Scientist: The target is a pyridoxamine 5'-phosphate oxidase N-terminal domain-containing protein from Acidimicrobiales.

Target sequence: MSRRGSIAMSDAEVSDFLLGRHVLNVATVRPSGRIDLVAMWYGFVGGDVAFWTYGKSQKIRNLLRNPNLTGLVESGESYAELRGVQLVGRGVVVDDPEYVRAVGESVYERYTGPLTDAARQSLSGMGAKRFAVRVDVETVVSWDHSKLGGRY

Starting binder: DIDLDPSESSAELLAELLEAYPEVREAVERFLREQAEKYGVDADNYEGIVNAYPDDDDPSRLIVEMDFVFNPGSPNAVMTDLEVEVDRDR

Computed backbone of the complex, before any changes:
């Protein structure tokens, strides 16, 4: 087993890591071939990683023409503490209002708080101009440097 | 000074935008006053994500997207957003 294999997260560890309060860095491709890289708060719907964003944003326009998406969640400040998950796959743009709401509620609960009536009303207002993106993951790359025991 | 958490890169980007673009600064300051008044939130206590990029259709225009959570962790926390478009031509 390579050193990369020895520090990879199991499927359960990846799932647990993604449930933490992190930022998803999302890379998408412009028609010109340039890469856009943006930070997103994310949630989960039906077990899939998803985010929501302004429907006229560049990342939505990119994904409608080229669905290739790479996401990166990482944490840690010292070398021995570094952890990360890279999600390689496709971003599926979803404008179904019920799906958009579900993503918004998940993001709200993960970063803001409980879904009160006031929260649902605010989310409805935000959702009117938003699309959701479901991250359809094809490949997961992960690392947890705590598994090195201080060596690499 | 506006503190953005959990991303240090978002805080740095916002600070650069406020310094470089008076239109962004004015819009953000107005937005913060409006949120404090409307929701009874602390205008200086928030977490956020800020993204800025040129408009693909008109590269002379900058799109700034901001998502915020005010009073994070409190019963009166509020999630909201602000978008600003500015002309980068000098």
């Amino acid at each position: 087993m390579s050193r990369r294999g020895s520090i990879a997260m199991s499927d359960a560890e990846v799932s647990d890591f993604l449930l933490g309060r992190h930022v998803l860095n999302v890379a998408t491709v412009r028609p010109s071939g340039r890469i856009d890289l943006v930070a997103m708060w994310y949630g989960f719907v039906g077990g899939d990683v998803a985010f929501w964003t302004y429907g006229k944003s560049q990342k939505i326009r990119n994904l409608l023409r080229n669905p290739n998406l790479t996401g990166l969640v990482e944490s840690g400040e010292s070398y021995a503490e570094l952890r990360g998950v890279q999600l390689v796959g496709r971003g599926v743009v979803v404008d179904d209002p019920e799906y958009v709401r579900a993503v918004g509620e998940s993001v709200y609960e993960r970063y803001t708080g409980p879904l009160t009536d006031a929260a649902r009303q605010s989310l409805s207002g935000m959702g009117a101009k938003r699309f959701a993106v479901r991250v359809d993951v094809e490949t997961v790359v992960s690392w947890d440097h705590s598994k090195l025991g201080g060596r690499y | 000074d506006i503190d953005l958490d959990p991303s240090e890169s978002s805080a740095e980007l916002l600070a650069e935008l406020l310094e470089a673009y008076p239109e962004v600064r004015e819009a953000v300051e107005r937005f913060l006053r409006e949120q404090a008044e409307k929701y009874g939130v602390d205008a200086d206590n928030y977490e956020g994500i800020v993204n800025a990029y040129p408009d693909d259709d008109d590269p002379s225009r900058l799109i700034v997207e901001m998502d915020f959570v005010f009073n994070p962790g409190s019963p009166n926390a509020v999630m909201t957003d602000l978008e600003v478009e500015v002309d980068r031509d000098r």

Colleague: All structures and binding effects here come from computation rather than measurement.

Scientist: Binder N51, on the first strand, rests against target V38 and hydrogen-bonds to the backbone of A39. Does predicted binding rise after N51L?

Colleague: No, predicted binding falls sharply, and the binder has no reliable placement. Leucine cannot make that hydrogen bond, which probably helps anchor the strand.

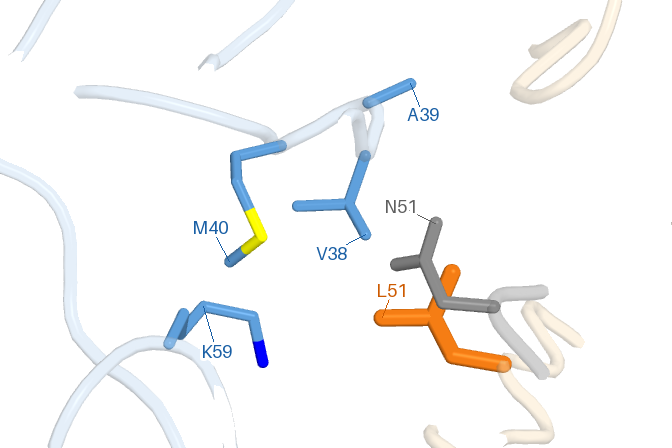
N51L near target V38, A39 and M40, with the old side chain gray, the new one orange and target residues blue. In every panel, a dashed line is a polar contact in that particular model; the text counts only contacts that most of the models share.

Scientist: Binder I49, on that strand, touches target V23, A39, M40 and W41, while binder loop residue D57 pairs with target R61. Is I49R+D57E predicted to bind more tightly, and so worth synthesizing?

Colleague: No, it is predicted to bind far worse, with no dependable pose. D57E keeps its charge, so I suspect arginine on a hydrophobic patch, but neither swap is isolated.

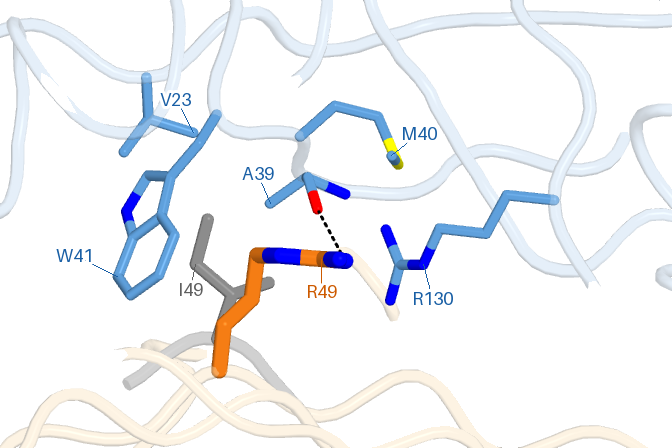
I49R near target V23, A39, M40 and W41.

Scientist: Is I49L+V78I a predicted gain-of-affinity change? Besides I49, it alters binder V78, on the third strand, which grazes target T112.

Colleague: Yes, predicted affinity improves greatly, making this the working design. L49 keeps target A39, M40 and W41, I78 meets A118, A119 and S122, and binder E83 gains a salt bridge to target K129. Better hydrophobic fit is plausible, though neither swap can take sole credit.

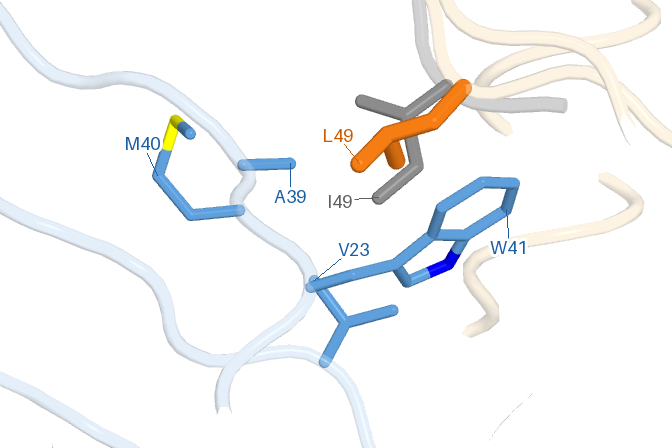
I49L near target V23, A39, M40 and W41.

Scientist: Binder D81, on the third strand, touches target M126 and forms salt bridges with K129 and R130. Is D81N expected to strengthen binding?

Colleague: No, it is probably neutral, so D81 stays. Asparagine keeps the M126 contact but loses both bridges, suggesting they contribute little here.

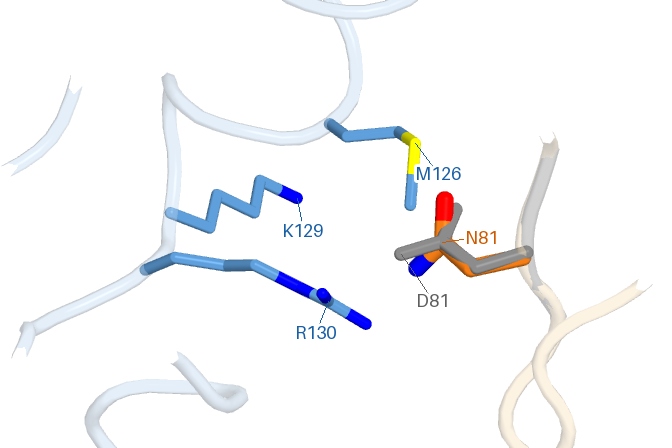
D81N near target M126, K129 and R130.

Scientist: Binder L4, in a loop, has no consistent target contact. Is the L4Y variant predicted to bind more or less avidly than the working design?

Colleague: About equally, by prediction, so L4 remains. Tyrosine reaches target V23, but that contact apparently adds little.

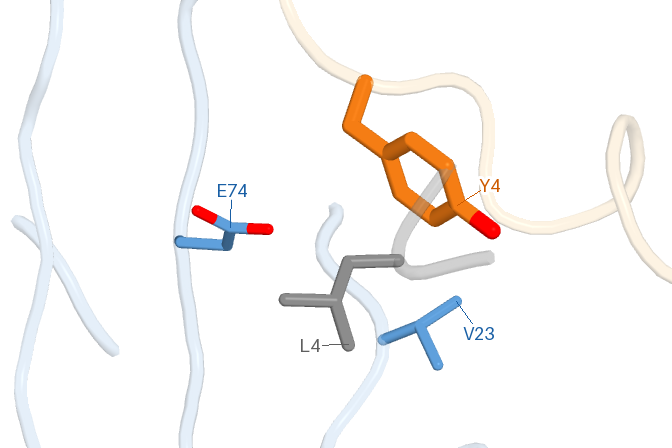
L4Y near target V23 and E74, with the old binder overlaid on the new pose.

Scientist: On the binder's second strand, D67 and V69 both touch target W41; D67 also pairs with R130, and V69 touches T112. D67E+V69S: good idea or bad?

Colleague: Neither, really. Predicted binding holds steady, and the pair is dropped. E67 preserves aspartate's contacts, while S69 hydrogen-bonds to target T112 and the Y111 backbone. Binder Y53 loses its bond to target Q58, so gains and losses may cancel.

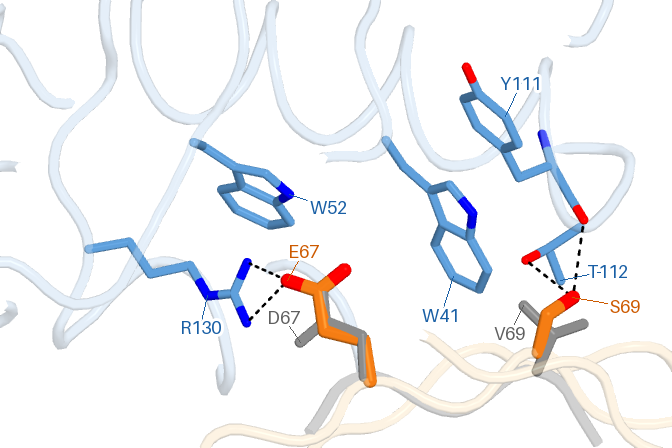
D67E+V69S near target W41, Y111, T112 and R130.

Scientist: With binder V69 still against target W41 and T112, does modelled binding rise after V69A?

Colleague: Yes, predicted binding rises, and the working design takes A69. Alanine keeps both contacts, and binder G73 and A77 gain contacts with target T112, although a few others disappear. A smaller side chain may let that loop settle closer, but the serine variant gains those contacts too, so they cannot explain everything.

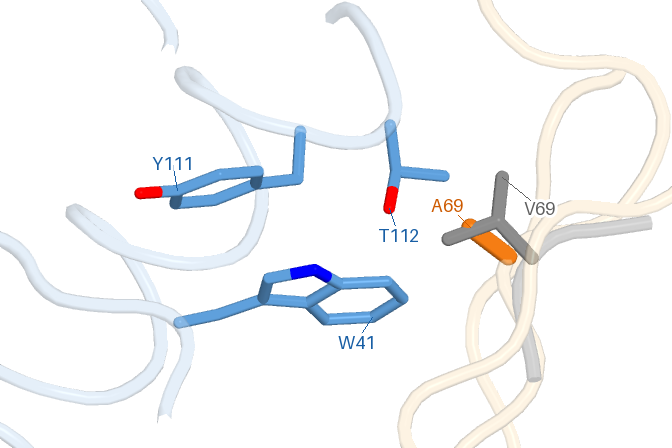
V69A near target W41, Y111 and T112.

Scientist: Binder M79, on the third strand, nestles among target W41, Y108, T112 and M126, with its backbone bonded to S122. Is M79R worth making?

Colleague: No, it is expected to bind much worse, and no credible pose emerges. Arginine would likely bury a charge in a largely hydrophobic pocket that suits methionine.

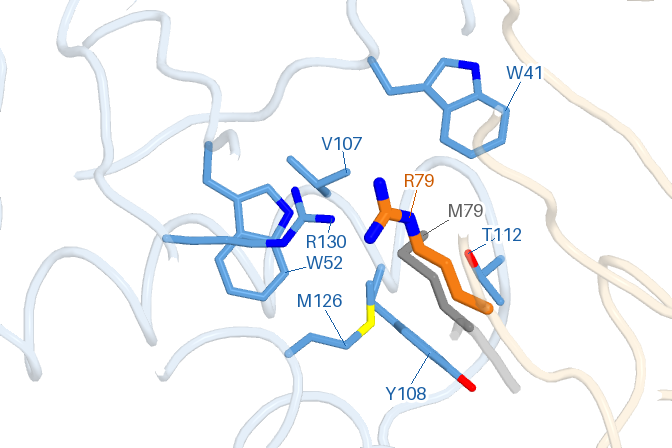
M79R near target W41, Y108, T112 and M126.

Scientist: Next along the binder, T80 only brushes target S122 and M126. Is T80I a predicted gain-of-affinity swap?

Colleague: No, it reduces predicted affinity. Isoleucine makes no better contact, while binder I78 loses target A119 and binder D81 loses a hydrogen bond to target Y54. The strand may shift slightly.

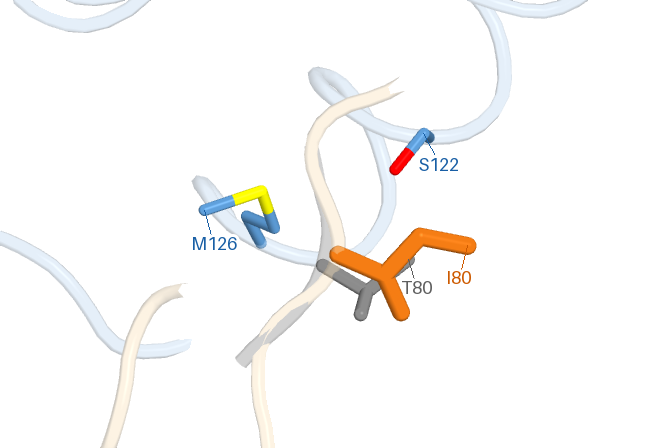
T80I near target S122 and M126.

Scientist: Binder Y39, on the second helix, just reaches target S122. Is Y39R expected to strengthen binding?

Colleague: No, it is predicted to weaken it greatly. Arginine's contact is equally faint, but binder E65 and D81 lose target Y54, and binder I78 loses target A119. Perhaps tyrosine supports the binder's fold; its direct contact doesn't explain the drop.

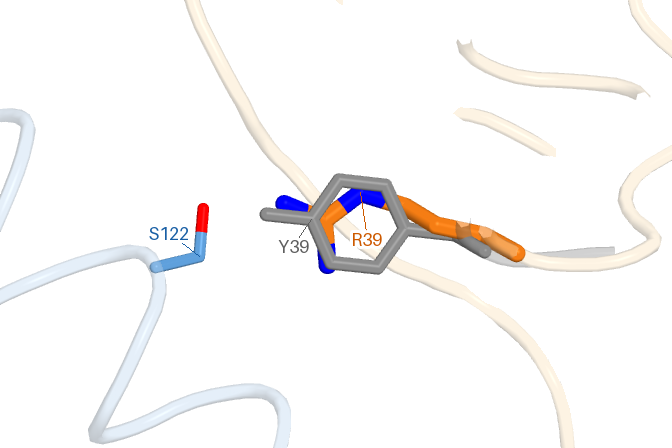
Y39R near target S122.

Scientist: Binder A69 touches target W41 and T112, and binder D81 currently engages target Y54, M126, K129 and R130. Is A69E+D81N expected to bind more or less avidly?

Colleague: Far less avidly, according to the prediction. E69 pairs with target R21 but leaves W41, N81 keeps only M126, and binder G73 and A77 lose contacts with target T112. Since D81N alone looks neutral in an earlier design, glutamate's size and charge are the likelier problem, though that is unproven.

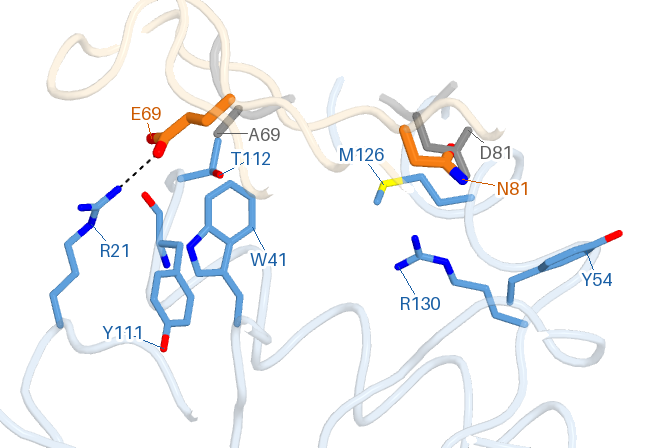
A69E+D81N near target R21, W41, Y54, T112, M126 and R130.

Scientist: Binder L82, on the third strand, skims target Y54. L82F: good idea or bad?

Colleague: Bad idea; modelled binding drops. Phenylalanine finds no lasting target contact, and binder D81 loses its bond to target Y54. The bulkier ring may disturb the binder's own packing.

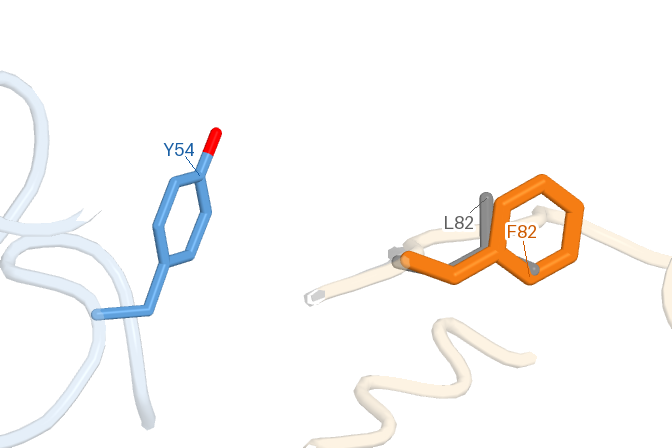
L82F near target Y54.

Scientist: Binder L49 lies against target A39, M40 and W41. Does computed binding rise after L49W?

Colleague: No, it is predicted to fall steeply. Tryptophan hydrogen-bonds to the target's A39 backbone but gives up M40 and W41. Binder N51 loses its own bond to A39, and binder D56 its salt bridge to target R30. The ring is probably too large.

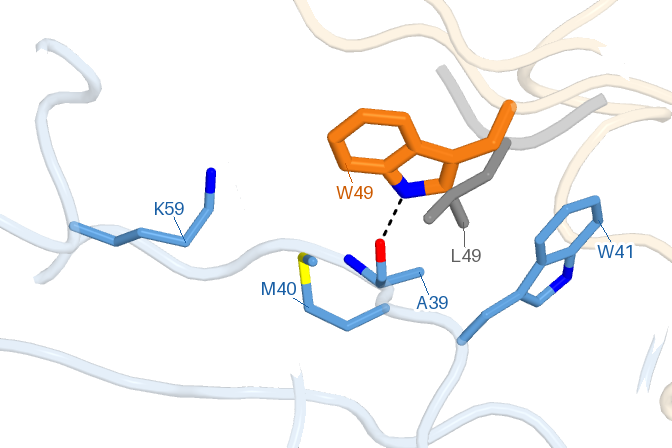
L49W near target A39, M40 and W41.

Scientist: Binder G48, on the first strand, hardly contacts target W41. Is the G48P variant worth synthesizing?

Colleague: Yes, likely: predicted binding improves, and P48 joins the working design. The contacts don't explain it, as proline also only grazes W41 and binder D56 loses a backbone bond to target Q58. Proline may stiffen the backbone in a useful shape.

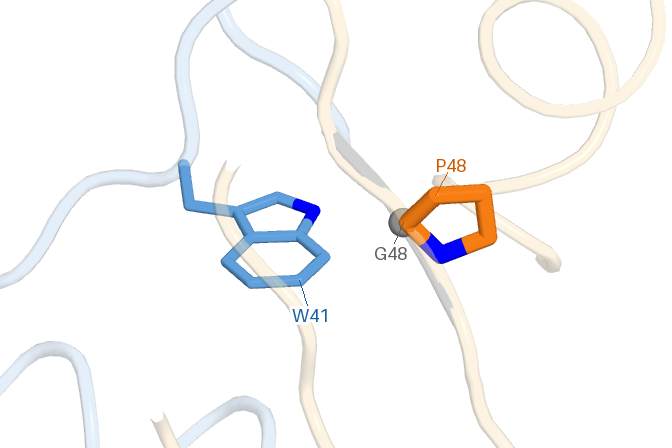
G48P near target W41.

Scientist: Binder L49 still rests on target A39, M40 and W41. Is L49Y a predicted gain-of-affinity swap?

Colleague: No, computed affinity is greatly reduced. Tyrosine keeps M40 and W41 and bonds to the A39 backbone, but binder N51 again loses its bond there. Both aromatic rings seem to displace that anchor.

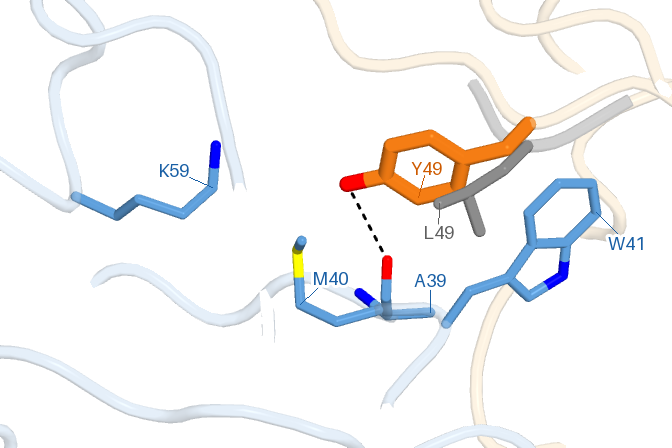
L49Y near target A39, M40 and W41.

Scientist: Binder loop residue I2 has no stable target contact. Is I2V expected to strengthen binding?

Colleague: No, it is probably neutral, so I2 stays. Valine makes no stable contact either, presumably leaving the interface unaffected.

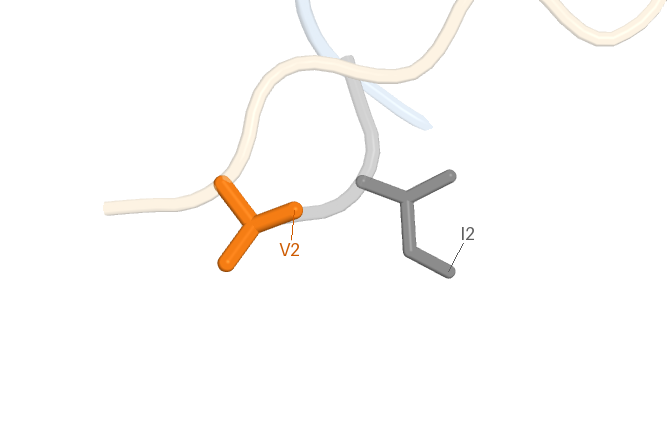
I2V, with the old binder overlaid on the new pose and no target residue close enough to draw.

Scientist: Which design is best overall?

Colleague: The one carrying G48P+I49L+V69A+V78I. It has a confidently modelled interface and is predicted to bind far better than the start.

Final binder: DIDLDPSESSAELLAELLEAYPEVREAVERFLREQAEKYGVDADNYEPLVNAYPDDDDPSRLIVEMDFAFNPGSPNAIMTDLEVEVDRDR

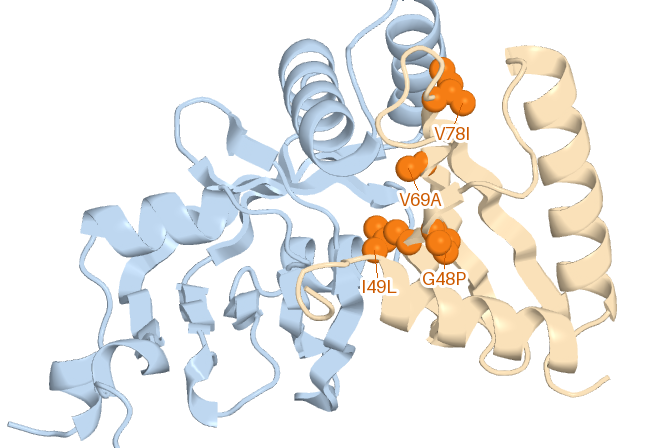
The final complex, with the target pale blue, the binder pale orange and side chains differing from the start as orange spheres.

Scientist: What does this target want from a binder?

Colleague: The predictions favor well-fitted hydrophobic side chains: binder L49 against target A39, M40 and W41, binder M79 between target W41, Y108 and M126, and binder I78 against target A118 and A119, though I78 is never tested alone. They also favor binder N51 bonding to the target's A39 backbone, a small alanine at binder 69 beside target T112, and proline at binder 48.

Acidic binder residues E47, D56, D57, E65 and D67 meet target arginines and a lysine, although D81N suggests not every salt bridge matters. The predictions argue against aromatic rings at binder 49, leucine at 51, arginine at 79 and probably charge at 49 or 69. They also favor keeping binder Y39, T80 and L82, which seem to matter despite scarcely touching the target.